# Fitting a nanobody to a charged helical surface

A surface rich in charged side chains is a difficult place to bind, because a partner that displaces water must replace the hydrogen bonds that water supplied. The site considered here, on a cyclic nucleotide-binding domain-containing protein from Bacteroidota, was largely helical and mixed acidic and basic residues with small nonpolar patches. Every structure and every effect on binding described below came from computation, not from experiment.

Target sequence: MRNALSAIDRYYKLSNQSKNLIIDEMEAFRMKKGEVLIQEHSPSPYLFFIEKGAVKNHYIDEKGNKQVVWFGFEGDICFSLNSYINMSYMHETTELIEDSLFYRVKISHVKALYSDYCDWANWGRCFIENVFVKTVKELDEYKALSAKEKYLSLIGNNLNVKKRVPLKDIASYLGVSPVTISRLRKELENEEPISH

Starting nanobody: EVQLLESGGGEVQPGGSLRLSCAASGFIFRFSSMSWYRQAPGKQREWVSTIIAYDITYYAESVKGRFTISRDNAKNTLYLQMSSLRAEDTAVYYCAKLLGEGIQATDEEDAYWGQGTLVTVKP

The predicted pose of the binder on its target:
Amino acid sequence: MRNALSAIDRYYKLSNQSKNLIIDEMEAFRMKKGEVLIQEHSPSPYLFFIEKGAVKNHYIDEKGNKQVVWFGFEGDICFSLNSYINMSYMHETTELIEDSLFYRVKISHVKALYSDYCDWANWGRCFIENVFVKTVKELDEYKALSAKEKYLSLIGNNLNVKKRVPLKDIASYLGVSPVTISRLRKELENEEPISH
Amino acid sequence: EVQLLESGGGEVQPGGSLRLSCAASGFIFRFSSMSWYRQAPGKQREWVSTIIAYDITYYAESVKGRFTISRDNAKNTLYLQMSSLRAEDTAVYYCAKLLGEGIQATDEEDAYWGQGTLVTVKP
């Protein structure tokens, strides 16, 4: 449970007693590569903590193409934002990139902790603030950065992406072709280090 | 390659002030999450402060109101302004570039770390 506890500690420091309030309600389970953790248009009333493995989020666009929008690894939290904010449906599907081990907890229990405990309320605030800022940053990066800069930002902020994510999924996430990613990788191997 | 170089440490009297700097290179600075950590002798490294995109700031309770994290995106430099210093603030201070999500690194591999700068608050 080391990576699930790390995921909690990333947002707000809680005592071991406070952490036990969520741990006691967690359920462990395993899934295989390619299985779906969160299905679009279905209720998902849980937070999922990645203890081991990797996932991706995607949606199907108007042309029927899979568009990747997020990657998750050990210490990340998967959830439906719609279910978290009491909406009925999720627009995205969460699919496993690797065989994985999760801990899940009901969102209703987490929200009860926010109501009953000040430190859990602070955790929830920091968690959602981080999600919001990350979303805005990604929009700004999409508008402002070249394909090369977007790639550097992605792999520089998460070492797992380069090592564990298939090239086609990286390309989908960045909105470019797989050939473009291959070209960028070759250029960066020839440009060591980037100094300006 | 990510490089982080801290400076500005030294000795100070209780109640004094210091400003730490961290020169950064090898990544897109303005969108990165950057932190200060500290490690007192015989203790675990502890989180002090984080600045994320759009200069939103977070502080450990023990330093809130006394320390200010900031950065200059034009100079790729992170700062920690420390005031009202106390003996318990004595530590090696580390600059960190966070990897992954959240406002704290929980493992050594969840950040790039500088070499550190020593701050000593005289008893």

Residues are numbered sequentially along each chain, not by an antibody scheme. In the starting model, all three of the binder's complementarity-determining regions (CDRs) reached the target. CDR1 lay against target Lys137, Glu141, Glu149 and Ser153, while CDR2 followed the helical surface from Cys126 to Asp140. CDR3 spanned the region from Asn157 to the N-terminal helix around Arg10. Each design was made from the running best and compared with it.

## Design 1: K97Y + T106Q

With K97Y + T106Q, both in CDR3, the modelled interface deteriorated sharply. Binder Lys97 had hydrogen-bonded to target Asn157 and the backbone of Gly156, while binder Thr106 had bonded to Ser6 and rested against Asp9. Larger side chains may have disrupted these polar contacts, but the variant could not be placed reliably, and neither substitution could be singled out.

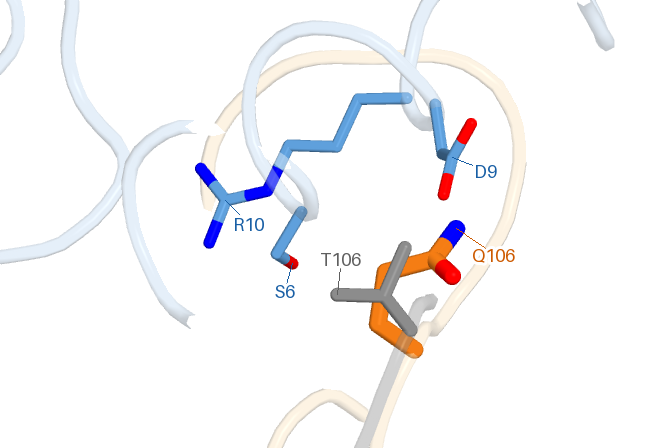
T106Q beside target Ser6, Asp9 and Arg10, with the old side chain in gray, the new one in orange and target residues in blue. Here and below, any dashes link polar atoms that lie close in one sampled model; only those that persist from model to model count as bonds in the text.

## Design 2: G100K + D107E

The CDR3 substitutions G100K + D107E improved the modelled interface, and this design became the running best. Binder Gly100 had made a backbone hydrogen bond with target Asn157, whereas Lys100 lay against Arg10 despite their like charges. Binder Glu107 kept the salt bridge to target Arg2, and binder Glu101 gained a backbone hydrogen bond to Arg10. The added engagement of Arg10 may have outweighed contacts lost at target Glu149, Gly156 and Leu159, although the longer acid at 107 could also have contributed.

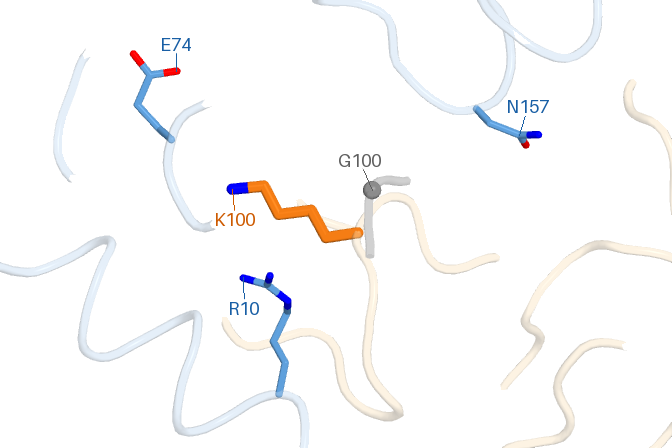
G100K with target Arg10, Glu74 and Asn157.

## Design 3: I56H + G102D

After I56H + G102D, the modelled interface deteriorated severely, leaving no dependable binding geometry. Binder Ile56 in CDR2 had only grazed target Val133, and Gly102 in CDR3 had lightly touched Arg10, Tyr11 and Asn130. A glycine with little contact can still matter, since it fits tight spaces and permits unusual backbone angles. Aspartate may have suited neither role, though the more polar histidine near Val133 was another possible cause.

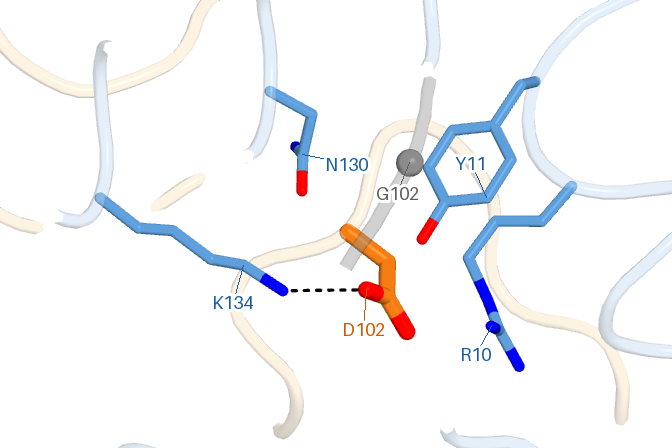
G102D among target Arg10, Tyr11, Asn130 and Lys134.

## Design 4: I52L + G102N

Combining I52L + G102N caused a large deterioration of the modelled interface. Binder Ile52 in CDR2 had rested on target Val133, but the variant's placement was too uncertain to assign new contacts. Leucine preserved the size and nonpolar character of isoleucine, so adding a side chain at 102 seemed the likelier problem.

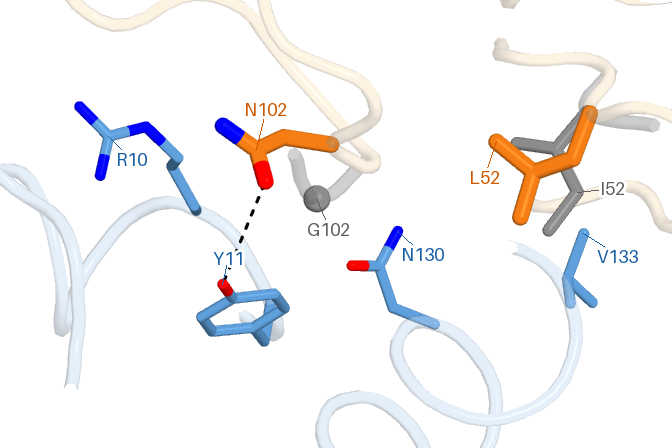
G102N and I52L near target Arg10, Tyr11, Asn130 and Val133.

## Design 5: F31W + G102S

With F31W + G102S, the modelled interface deteriorated greatly, and no trustworthy complex emerged. Binder Phe31 in CDR1 had lain against target Lys137 and Glu141, where tryptophan may have been too bulky. However, every replacement of binder Gly102 had now accompanied the same result, suggesting that even serine was difficult to accommodate.

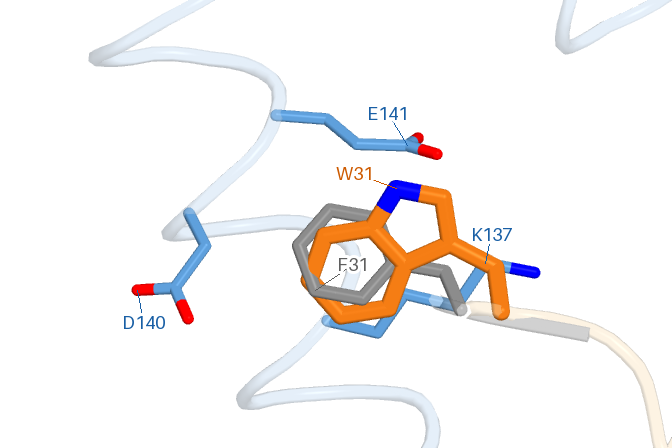
F31W beside target Lys137, Asp140 and Glu141.

## Design 6: I52L + I103V

I52L + I103V improved the modelled interface greatly, and both substitutions were carried forward. Binder Leu52 retained the contact with target Val133 and also reached Asn130. In CDR3, the smaller Val103 preserved isoleucine's backbone hydrogen bond with target Arg10 and its packing against Tyr11. Elsewhere, the backbone of binder Gly102 bonded to Asn130, and binder Phe31 gained contact with Leu145.

These small changes in shape plausibly let both loops settle around Asn130, although their contributions were not separated. The tolerance of Leu52 here also pointed to Asn102 as the liability in design 4.

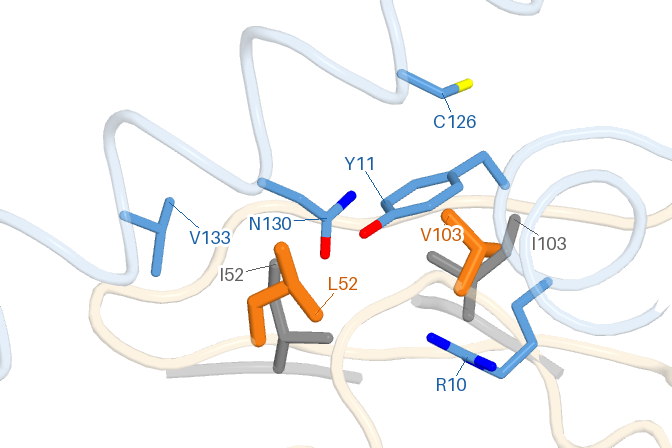
I103V and I52L with target Arg10, Tyr11, Cys126, Asn130 and Val133.

## Design 7: G26E + Y54P

When G26E + Y54P was introduced, the modelled interface deteriorated. Binder position 26 in CDR1 made no lasting contact before or after. In CDR2, Pro54 lay against target Val133, Val136 and Lys137 but lacked tyrosine's hydrogen bonds to Asp140 and the Val136 backbone. Nonpolar contact apparently could not replace them, even though binder Lys97 regained its bond to target Gly156.

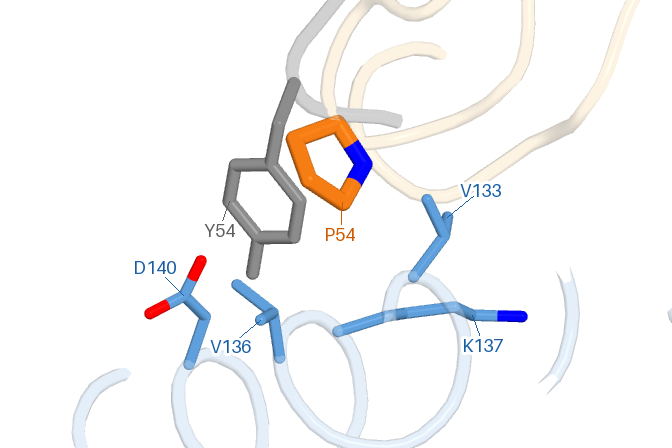
Y54P against target Val133, Val136, Lys137 and Asp140.

## Design 8: K100N + E101W

The adjacent CDR3 substitutions K100N + E101W made the modelled interface deteriorate sharply. Binder Asn100 still touched target Arg10 and removed the like-charge pairing, but lost lysine's hydrogen bond to the Glu74 backbone. Binder Trp101 kept the contacts with Arg10 and Lys134 and added Lys137, while binder Phe31 lost Leu145. Removing an acid beside target Lys134, or losing the Glu74 bond, may have cost more than the extra packing returned.

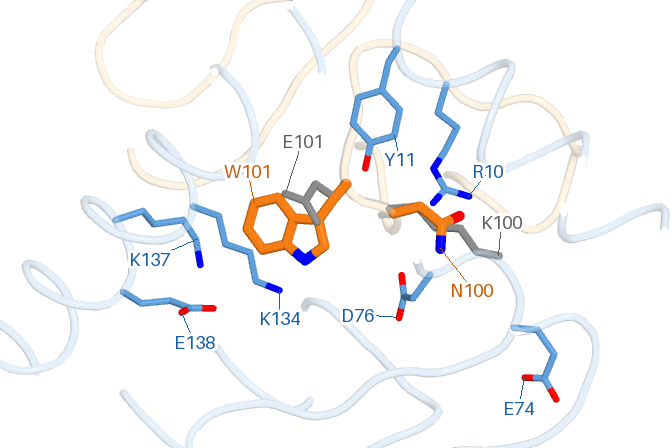
E101W and K100N among target residues including Arg10, Glu74, Lys134 and Lys137.

## Design 9: G26N + R30F

In CDR1, G26N + R30F led to a deterioration of the modelled interface. Binder Asn26 only brushed target Ile194, and Phe30 lost arginine's faint contact with Ala144 and Leu145. The intervening binder Ile28 also parted from Leu145. The loop may have shifted, but these peripheral contacts did not clearly explain the result.

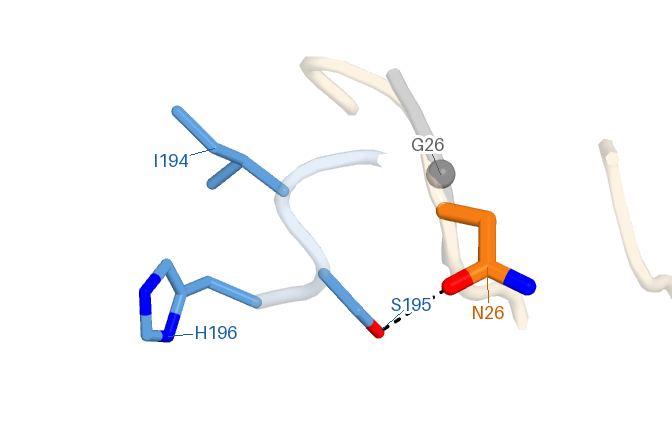
G26N near target Ile194, Ser195 and His196.

## Design 10: I56G + Y58N

Under I56G + Y58N, both in CDR2, the modelled interface deteriorated severely, and the binder had no well-defined placement. In the running best, binder Ile56 had covered target Val133, while Tyr58 had rested on Cys126 and hydrogen-bonded to Glu129 and Asn130. Shortening both side chains probably removed much of the loop's support on this helix.

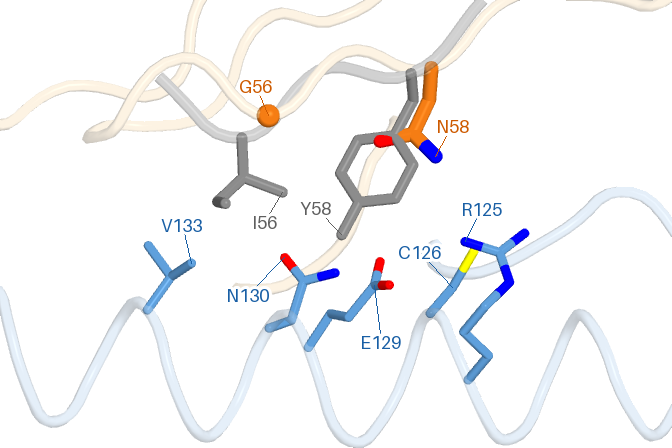
Y58N and I56G facing target Arg125, Cys126, Glu129, Asn130 and Val133.

## Design 11: G26E + Y58F

G26E + Y58F produced a large deterioration in the modelled interface. Binder Glu26 again found no steady partner. Lacking the hydroxyl, binder Phe58 lost the hydrogen bonds to target Glu129 and Asn130 and only skimmed Cys126. Binder Gly102 lost its bond to Asn130 and Ile28 its contact with Leu145, although Lys97 recovered Gly156. The tyrosine hydroxyl thus appeared important, though a cost from Glu26 could not be excluded.

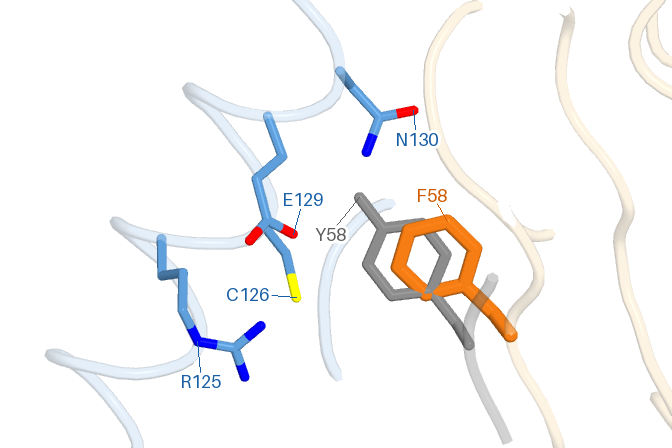
Y58F beside target Arg125, Cys126, Glu129 and Asn130.

## Design 12: R30Q + Y58H

With R30Q + Y58H, the modelled interface deteriorated. Binder His58 kept a hydrogen bond to target Glu129 but lost Asn130 and Cys126. In CDR1, Gln30 made no persistent contact, and Ile28 left target Leu145. The setback was smaller than with phenylalanine, consistent with a polar ring doing part of tyrosine's work, although the accompanying substitutions differed.

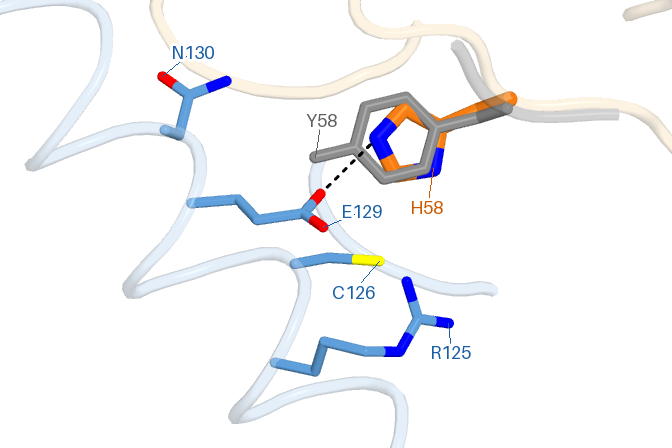
Y58H with target Arg125, Cys126, Glu129 and Asn130.

## Design 13: Y58V + T106Y

Following Y58V + T106Y, the modelled interface deteriorated steeply, and no reliable arrangement was found. Valine offered neither the reach nor the hydroxyl of binder Tyr58. Binder Thr106 had bonded to target Ser6 while fitting against Asp9 and Arg10, a space that tyrosine may have crowded. Either change could have been responsible.

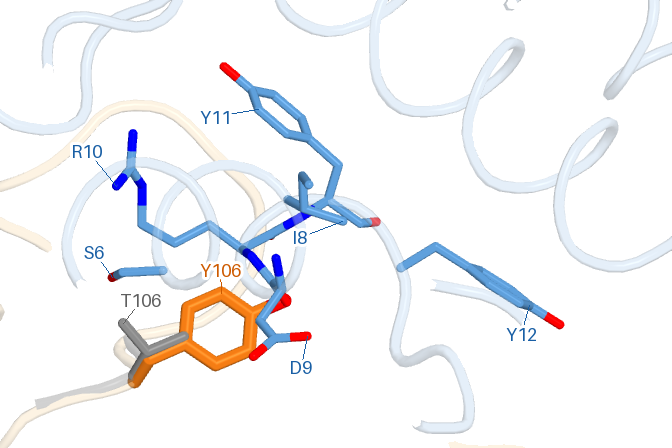
T106Y, with the variant laid onto the earlier design's pose, near target residues including Ser6, Asp9 and Arg10.

## Design 14: A53P + Q104R

The pair A53P + Q104R improved the modelled interface and entered the running best. In CDR2, Pro53 settled against target Val133, which alanine had scarcely reached. In CDR3, Arg104 kept glutamine's backbone hydrogen bond with target Arg10, added a bond to the Asp9 backbone and lay along Arg10 and Lys13. Binder Tyr54 also bonded to the Lys137 backbone, and binder Val103 reached Cys126. Proline may have steadied its loop, while arginine's length may have offset the cost of nearby positive charges.

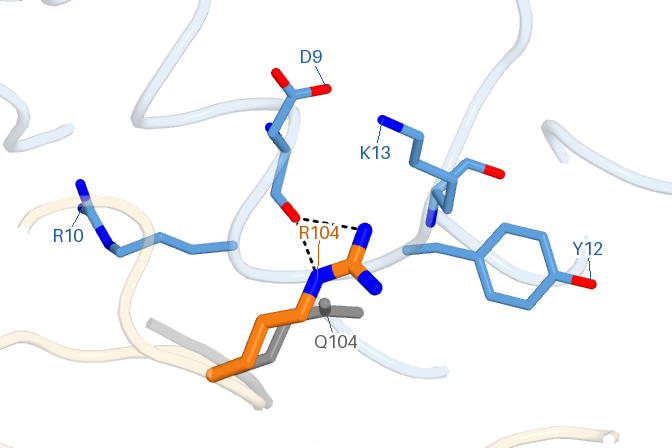
Q104R beside target Asp9, Arg10, Tyr12 and Lys13.

## Design 15: L52D + R104P

L52D + R104P made the modelled interface deteriorate greatly, with no credible placement of the binder. Aspartate put a charge where binder Leu52 had covered target Asn130 and Val133. Proline removed the side chain with which binder Arg104 had reached Asp9 and Lys13 and, lacking an amide hydrogen, may also have disturbed the backbone pairing with Arg10.

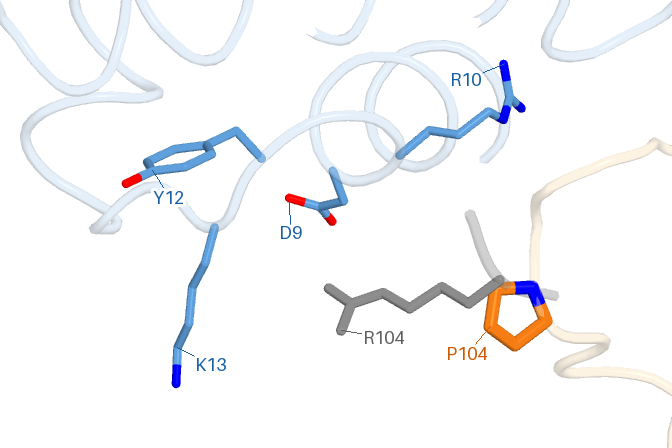
R104P with target Asp9, Arg10, Tyr12 and Lys13.

## What the predictions favored

Design 14 was the best overall, carrying I52L + A53P + G100K + I103V + Q104R + D107E. Its modelled interface was confidently predicted and greatly improved over the start.

Final nanobody: EVQLLESGGGEVQPGGSLRLSCAASGFIFRFSSMSWYRQAPGKQREWVSTILPYDITYYAESVKGRFTISRDNAKNTLYLQMSSLRAEDTAVYYCAKLLKEGVRATEEEDAYWGQGTLVTVKP

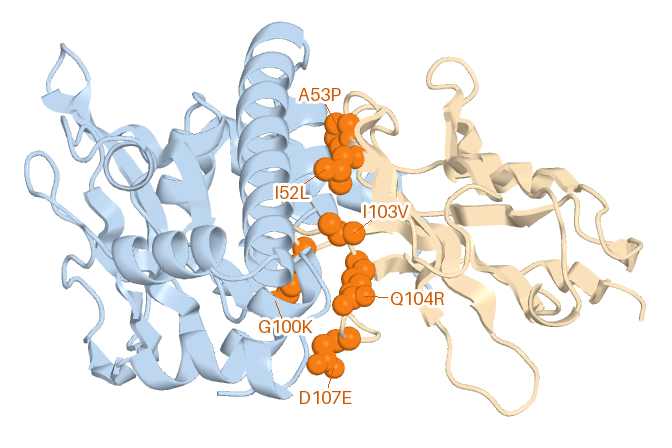
The whole final complex, with the target in pale blue, the binder in pale orange and side chains that differ from the start as orange spheres.

In CDR2, the predictions favored nonpolar Leu52 and Pro53 over target Val133, flanked by tyrosines that both packed and hydrogen-bonded: Tyr54 to target Asp140, and Tyr58 to Glu129. In CDR1, hydrophobic Ile28 and Phe31 covered the surface around target Leu145.

In CDR3, they favored glycine at 102, a compact valine at 103 and a long arginine at 104, with the backbone bonded to target Asn130 and Arg10. Around this segment, binder Glu101 and Glu107 paired with target Lys134 and Arg2, Lys97 and Lys100 bonded to the target backbone, Leu99 covered Leu159, and the small Thr106 bonded to Ser6.

Because substitutions were tested in pairs, preferences at single positions remained inferences. Within that limit, the predictions disfavored a side chain at binder position 102, added bulk at 106, a charge at 52, tryptophan at 101, proline at 104 and loss of either CDR2 tyrosine at 54 or 58. They favored refining the packing while keeping those tyrosines and the backbone pairing with target Arg10.